Substitutions in an antibody Fv designed against PncC

The starting design is an antibody Fv that sits across one strand of its target, nicotinamide-nucleotide amidohydrolase PncC, and reaches the loops and helices on either side. Every structure and binding verdict here comes from computation, not from experiment.

Target sequence: MTLARDVVAAAIAKGLTITTAESCTGGMVSAAITDIAGSSAMFERGFVTYSNTAKVEMVSVSEATLDAHGAVSEEVAAQMATGAANAARADVAVSITGIAGPGGSEHKPEGRVCFGVAAGGSVQTKTVEFGPIGRAQVRQRSVEAALTLIAEAIDSL

Starting design: VH: EVKLEESGGGLVQPGGSMKLSCVASGFEFENYWMNWVRQSPEKGLEWVAEIRNYNRKSGTHYAESVKGRFTISRDDSKSSVYLQMNNLRPEDTGIYYCTRDVFYNESYWGQGTLVTVSA VL: DIVLTQSPASLAVSLGQRATISCRASESLETELWNNLNWFQQKPGQPPKLLIYSADKLASGVPARFSGSGSGTDFSLNIHPMEEDDIAMYFCQQGKKRPMTFGGGTKLEIK

Backbone model:
Amino acid sequence: MTLARDVVAAAIAKGLTITTAESCTGGMVSAAITDIAGSSAMFERGFVTYSNTAKVEMVSVSEATLDAHGAVSEEVAAQMATGAANAARADVAVSITGIAGPGGSEHKPEGRVCFGVAAGGSVQTKTVEFGPIGRAQVRQRSVEAALTLIAEAIDSL
Amino acid sequence: EVKLEESGGGLVQPGGSMKLSCVASGFEFENYWMNWVRQSPEKGLEWVAEIRNYNRKSGTHYAESVKGRFTISRDDSKSSVYLQMNNLRPEDTGIYYCTRDVFYNESYWGQGTLVTVSA
Amino acid sequence: DIVLTQSPASLAVSLGQRATISCRASESLETELWNNLNWFQQKPGQPPKLLIYSADKLASGVPARFSGSGSGTDFSLNIHPMEEDDIAMYFCQQGKKRPMTFGGGTKLEIK
Repeated sequence: MTLARDVVAAAIAKGLTITTAESCTGGMVSAAITDIAGSSAMFERGFVTYSNTAKVEMVSVSEATLDAHGAVSEEVAAQMATGAANAARADVAVSITGIAGPGGSEHKPEGRVCFGVAAGGSVQTKTVEFGPIGRAQVRQRSVEAALTLIAEAIDSL
Repeated sequence: EVKLEESGGGLVQPGGSMKLSCVASGFEFENYWMNWVRQSPEKGLEWVAEIRNYNRKSGTHYAESVKGRFTISRDDSKSSVYLQMNNLRPEDTGIYYCTRDVFYNESYWGQGTLVTVSA
Repeated sequence: DIVLTQSPASLAVSLGQRATISCRASESLETELWNNLNWFQQKPGQPPKLLIYSADKLASGVPARFSGSGSGTDFSLNIHPMEEDDIAMYFCQQGKKRPMTFGGGTKLEIK
């Protein structure tokens, strides 16, 4: 909650807009942002791209990239963030695609989450291995990481 | 295929003016920030100017050495970015590259256009 | 401005051996999740080409004999094994803070 408040204030102060492309977090990053009064000044929309089809249709992830790397990959996270930024005409986009569990997926372990951050035509990615800490904890830790990435992106602009 | 092609360089006397152009293709130009970076033997690679997408407040930024003399602009309908250079000095001599910044695992630079400022 | 200092300015390496180029930043390039240091290769008459991004990640199409390491203020580019195609200038570049800045370059040659 405090981190989300700082993100909203910093974005407003710099006149920046933020968007999201969420898979395993299911809209929780957008919810954290919009829980802050005044967030409509910096946040117009987010994308929940829970299926591969939604990633393609909503945020322009390529089918070739999904076929080659799977949905939980830095390659897909980069395309999700870029596609969201372009579709929303936002200054900063964060993407979250990961395995909340129970169990692994795509021959990848439970708790692996890939993040993308698009800002100004640059994009960076990171994989975090939260481990088998439970579905709720993977999702919550992913929200915290996403908000931290947004804050860093705002600071660099 | 992403392509950036600069033009407009040449020989100019100190105090003169010149306008560089860069035509882009192979990507949705209007969605990207664009930069000019120059290179000389004396100073190496130097960032010169940045223009952001869409007409935002604070949408242009300049290196201190060129501020007030150079103006970056863009025309999204022509997929083009420009650099108007006024009051040119010998230290502005170099190869000027039009660039799209590092994007994940890629970076795109044009071939460059030579600007020579000499009496 | 963040100053990037490369060393050495020139380096000659025998074919098949290891080349190591250093880049030091005047302040930390690290953020919470990554380092904002890139490496570029420039061959004569060509523009710079991205080799390494985020300090240690290979750019698209770059051979595995290139690798990057380091964090904070100290970074290295390694080339092993050295090949003739690697004769070039090499530059580090930071994107953490505006203005983006470049190292002074390292000329890499065959012994």

Numbering is sequential along each chain. Residues marked VH or VL belong to the binder, and unmarked ones to the target. VH Tyr32 and VH Trp33 cover the Gly120–Gly121 loop, VH Arg56 pairs with Asp91, and CDR-H3 lies along the strand at Ser122 to Thr125. CDR-L1 spans that strand and the helix carrying Leu149 and Glu152. Each mutant is built on, and compared with, the best design so far, called the incumbent.

1. Claim: VH N31H + VH Y54L + VL L33G + VL K57H binds better than the incumbent. Agree or disagree? Disagree; predicted binding is far worse. The mutant cannot be placed reliably on the target. In the incumbent, VH Asn31 rests on Asn86, VH Tyr54 on Arg89 and VL Leu33 on Lys126 and Leu149, while VL Lys57 forms a salt bridge with Glu74. Glycine offers no side chain for packing and histidine is mostly uncharged, but the blame cannot be apportioned.

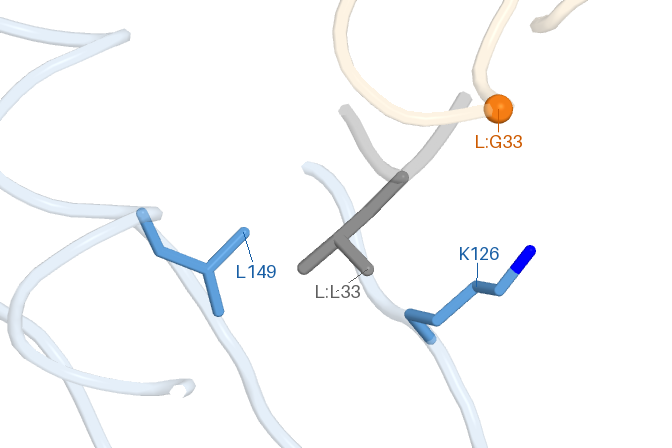
VL L33G, laid onto the earlier pose near Lys126 and Leu149, with the old side chain gray, the new residue orange and target residues blue. Each close-up shows one of several predicted models, with close polar atoms joined by dashes; a bond that most other predictions lack is treated as absent in the text.

2. Should VH W33N + VH F103W be prioritized for making? No; predicted binding falls steeply, and no dependable pose emerges. VH Trp33 normally covers Gly120 and Leu157, and VH Phe103 lies against Thr82 and Val123. Asparagine may leave the first patch bare, or tryptophan may crowd the second.

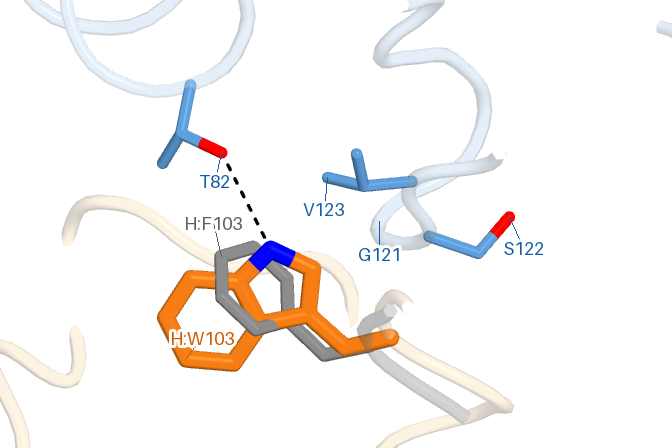
VH F103W with Thr82, Gly121, Ser122 and Val123.

3. Would VH Y32S + VL N36S be preferred over the incumbent? Yes, it is predicted to bind better, and it becomes the incumbent. Both serines make only glancing contact: VH Ser32 gives up the tyrosine's packing on Gly121, and VL Ser36 loses the asparagine's hydrogen bond to Gln124. However, VH Trp33 now reaches Asp91, and VH Arg100 bonds to the Gly121 backbone. The smaller side chains may let their neighbors settle, though neither is tested alone.

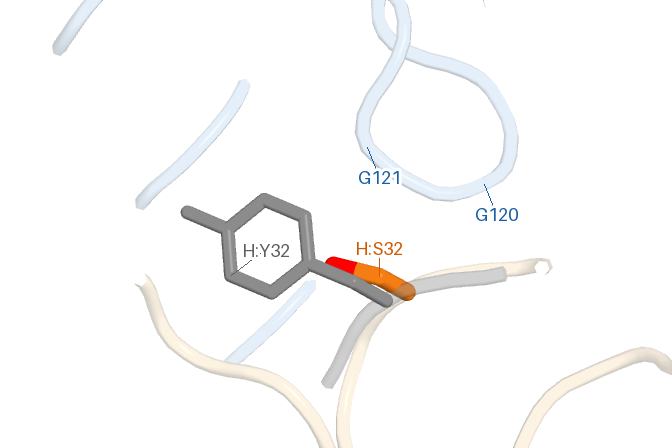
VH Y32S with Gly120 and Gly121.

4. Claim: VH N31G + VH V102E + VL E32D + VL S54K improves on the incumbent. Agree or disagree? Disagree; it is modelled as a worse binder. The pose shifts, and VH Gly31 trades the asparagine's hydrogen bond and packing at Asn86 for a backbone bond to Gly121. VH Glu102 keeps the backbone bond to Ser122, and VL Lys54 gains a bond to the Thr125 backbone. VL Asp32 adds contacts with Lys126 and Thr148 but brings its negative charge near Glu152, which may be part of the cost.

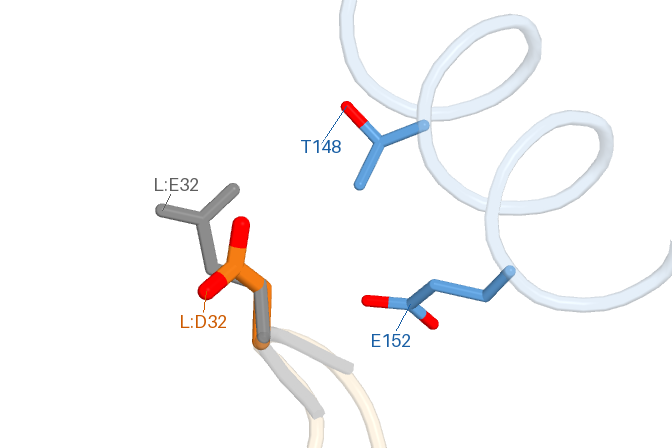
VL E32D with Thr148 and Glu152.

5. Does VL G95N deserve priority? No; computed binding drops sharply. This CDR-L3 glycine only grazes Ser156, and the asparagine only grazes Ser122 and Gln124. Elsewhere some packing is gained, but the hydrogen bonds from VH Arg100 to Gly121 and VL Thr31 to Glu152 disappear. The direct contacts explain little; the loop may need glycine's small size or backbone freedom.

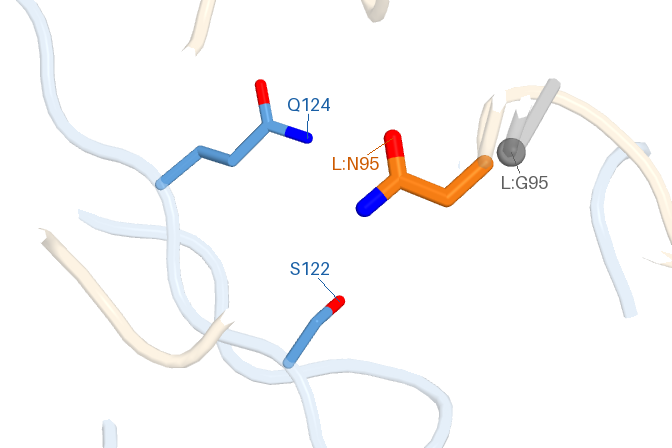
VL G95N with Ser122 and Gln124.

6. Would VH S32G + VH N53Y + VH Y104N + VL R98S engage the target better? No, the incumbent is predicted to bind far better. In a shifted pose, VH Tyr53 gains packing on Arg89, VL Ser98 still holds Leu157, and VH Gly32 has no lasting contact. VH Asn104 merely brushes Val123, where the tyrosine made a backbone hydrogen bond while packing on Thr125. A looser grip on the strand is one plausible cause.

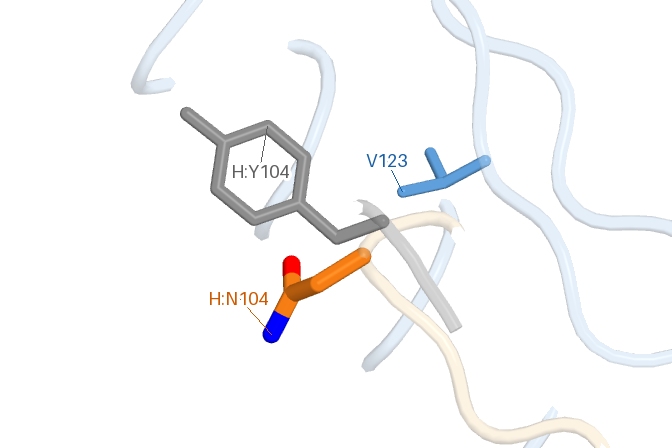
VH Y104N with Val123, the old binder laid onto the new pose.

7. Claim: VH N31S + VH W33S is a better binder than the incumbent. Agree or disagree? Disagree; the prediction is much worse, with no trustworthy pose. VH Asn31 bonds to Asn86 in the incumbent, and VH Trp33 spans Asp91, Gly120 and Leu157. Serine cannot cover that area. As in mutant 2, suspicion falls on losing the tryptophan, but again it is not the only substitution.

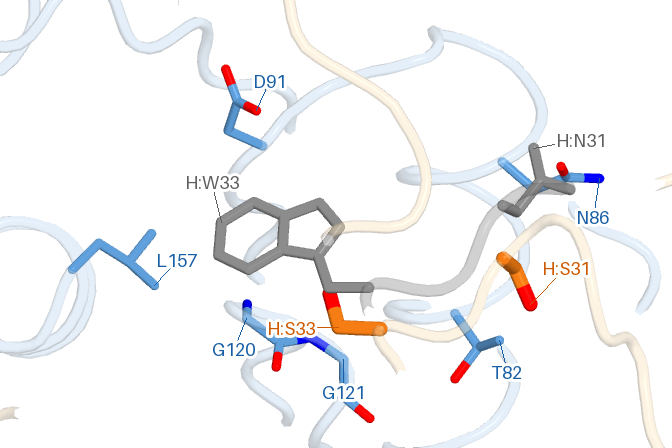
VH W33S and VH N31S with Asn86, Asp91, Gly120 and Leu157.

8. Should VH D101L + VL E32F go ahead of the incumbent? No; expected binding falls. VL Phe32 keeps the backbone bond to Glu152 and adds packing on Ala145 and Thr148, a reasonable surface for a ring. VH Leu101, however, loses the aspartate's contact with Ser122. The bonds from VH Arg100 to Gly121 and VL Thr31 to Glu152 also go. The new packing, and a new salt bridge from VH Arg52 to Asp91, apparently do not compensate.

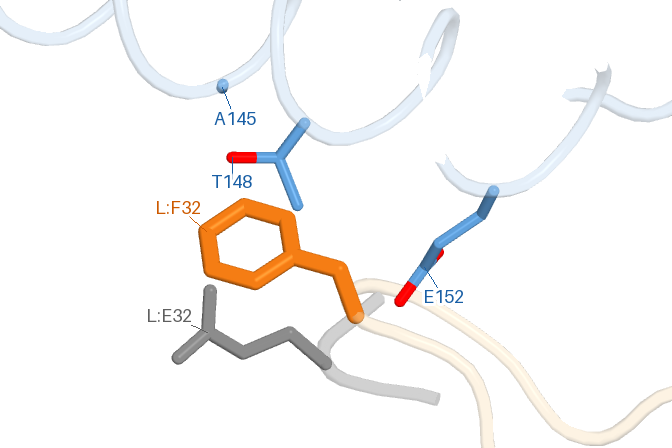
VL E32F with Ala145, Thr148 and Glu152.

9. Would VH N31G + VL S36L be the preferred binder? No, the incumbent is far ahead in predicted binding. The mutant finds no convincing pose. Glycine removes the side chain that meets Asn86, and leucine puts nonpolar bulk where serine skims the polar Gln124. Mutant 4 retains a pose despite VH N31G, which hints at the leucine or the combination.

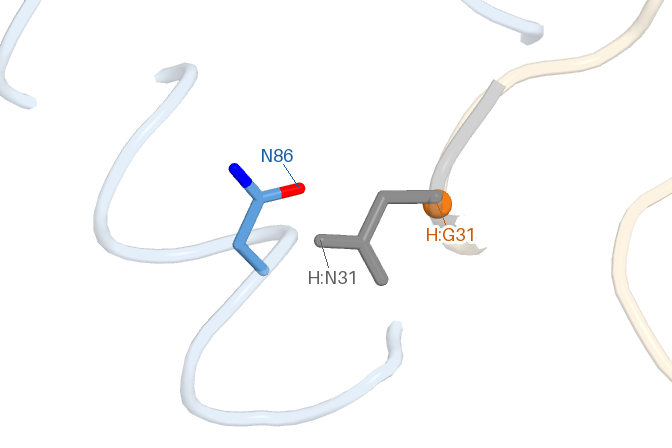
VH N31G with Asn86.

10. Claim: VH R56G binds better than the incumbent. Agree or disagree? Disagree; modelled binding is far worse. This substitution alone leaves the pose uncertain. The arginine forms a salt bridge with Asp91 and a hydrogen bond to the Arg89 backbone, so its long, positive side chain probably anchors CDR-H2 to this loop. Glycine can replace neither its reach nor its charge.

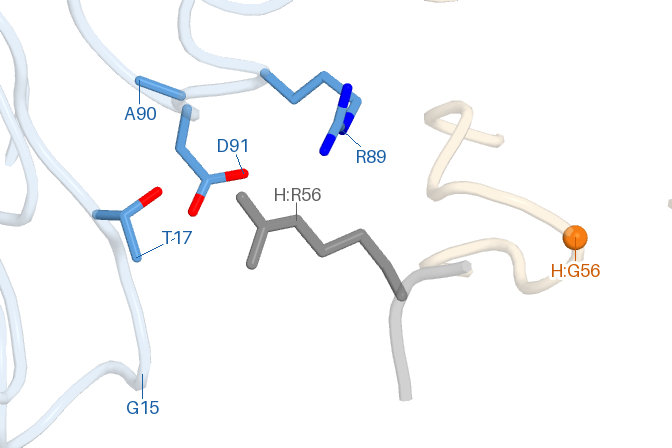
VH R56G, laid onto the earlier pose, with Arg89, Ala90 and Asp91.

11. Is VL T31G worth prioritizing? Yes; predicted binding rises greatly, and this mutant becomes the incumbent. Threonine packs against and hydrogen-bonds to Glu152, whereas glycine hardly meets it. The gains lie elsewhere: VH Asn31 bonds backbone to backbone with Gly121, VH Arg100 packs on Gly121, and VH Arg52 bonds to the Leu157 backbone, although VH Tyr104 loses contacts with the strand. A smaller, more flexible residue may allow the whole Fv to seat better.

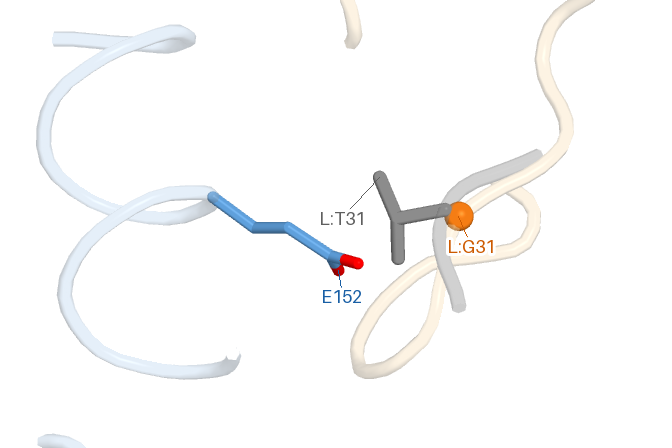
VL T31G with Glu152.

12. Would VL L33I be preferred over the incumbent? No, the incumbent is computed to bind much better. Isoleucine keeps leucine's contacts with Lys126, Leu149 and Glu152 and adds Val117, Gln124 and Thr125. Yet VH Asn31, VH Trp33 and VH Arg100 lose their hydrogen bonds to the Gly120–Gly121 backbone. Branching closer to the main chain may alter how CDR-L1 sits, disturbing VH across the interface.

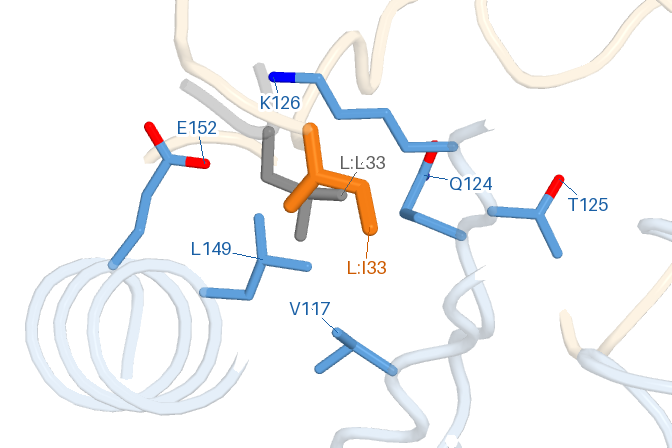
VL L33I with Val117, Gln124, Thr125, Lys126, Leu149 and Glu152.

13. Claim: VH S32F + VH D101N + VH E106D + VL R98K outperforms the incumbent. Agree or disagree? Agree; it is predicted to bind better and takes over as incumbent. The pose shifts, with VH Phe32 packing on Gly121, which serine only skimmed. VH Asn101, now able to donate a side-chain hydrogen bond, engages the Gly120 backbone. VH Asp106 meets Ser122, where glutamate had no stable contact, and VL Lys98 preserves arginine's hold on Leu157. VH Tyr104 settles along Ser122 to Gln124, while VH Asn31 and VH Arg100 lose contacts with Gly121. The credit belongs to the set.

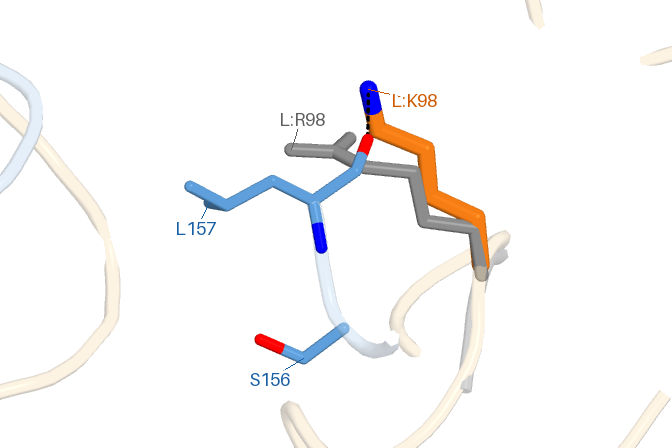
VL R98K with Ser156 and Leu157.

14. Should VH F32L be prioritized? No; predicted binding falls. Leucine still packs on Gly121, but VH Asn101 loses its bond to Gly120. CDR-H2 gains bonds to the Lys14 and Gly15 backbone while VH Arg56 gives up its bonds to Arg89 and Asp91. In this setting, a flat ring may seat against the glycine better than a branched chain does.

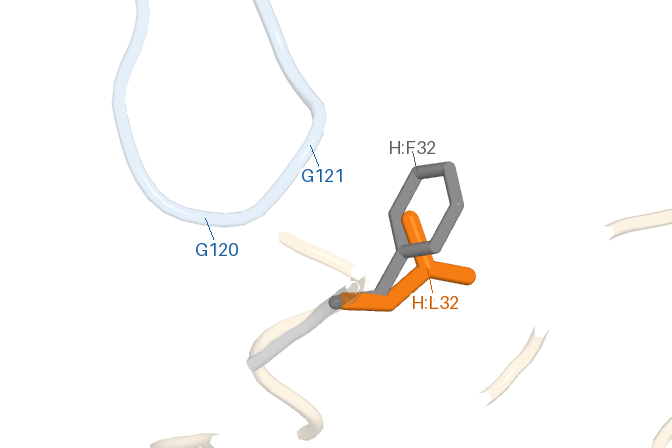
VH F32L with Gly120 and Gly121.

15. Would VH W33F + VH D106E + VL G31N + VL L33I be preferred for engaging the target? No, the incumbent is expected to bind far better. VH Phe33 retains the tryptophan's contacts and VL Asn31 adds packing on Glu152, but VH Glu106 leaves Ser122 and VL Ile33 loses Val128 and the backbone bond to Lys126. The bonds from VH Arg52 to Leu157 and VH Asn101 to Gly120 also vanish. Mutants 11 and 12 make both VL substitutions suspect, without isolating them here.

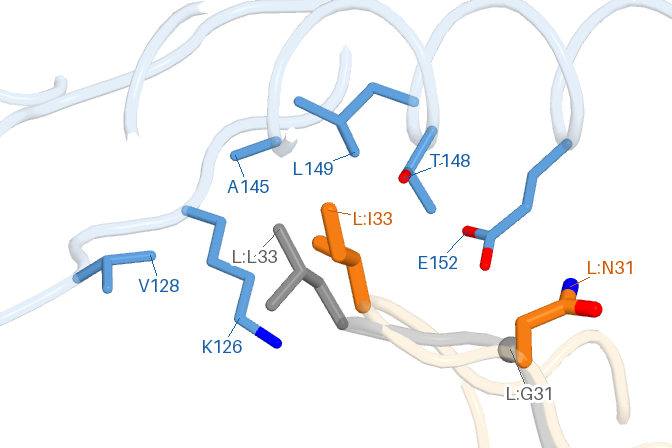
VL L33I and VL G31N with Lys126, Val128, Leu149 and Glu152.

The best design is mutant 13, which has a confidently modelled interface and far better predicted binding than the start. Its net changes are VH Y32F + VH D101N + VH E106D + VL T31G + VL N36S + VL R98K.

Final design: VH: EVKLEESGGGLVQPGGSMKLSCVASGFEFENFWMNWVRQSPEKGLEWVAEIRNYNRKSGTHYAESVKGRFTISRDDSKSSVYLQMNNLRPEDTGIYYCTRNVFYNDSYWGQGTLVTVSA VL: DIVLTQSPASLAVSLGQRATISCRASESLEGELWNSLNWFQQKPGQPPKLLIYSADKLASGVPARFSGSGSGTDFSLNIHPMEEDDIAMYFCQQGKKKPMTFGGGTKLEIK

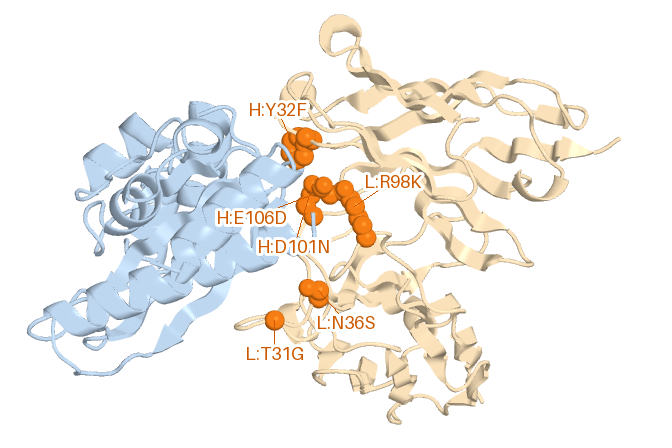
The whole final complex, with the target pale blue, the binder pale orange and side chains that differ from the start as orange spheres.

The predictions favor a binder that holds the Gly120–Gly121 loop, the following strand and both flanks together. Single substitutions give the firmest guidance: arginine at VH 56 for Asp91, leucine at VL 33 against Lys126 and Leu149, glycine at VL 31 and VL 95, and phenylalanine over leucine at VH 32.

Support is less direct for VH Trp33 over Gly120 and Leu157, VH Tyr104 along the strand, polar VH Asn31 and VH Asn101, short VH Asp106, small VL Ser36, and VL Lys57 paired with Glu74. VL Trp34 packs between strand and helix but is never varied.

The predictions argue against stripping the VH 56 side chain or placing isoleucine at VL 33, and more tentatively against shrinking VH Trp33 or putting leucine at VL 36. They also discourage adding local contacts at the expense of hydrogen bonds to the backbone of the glycine loop.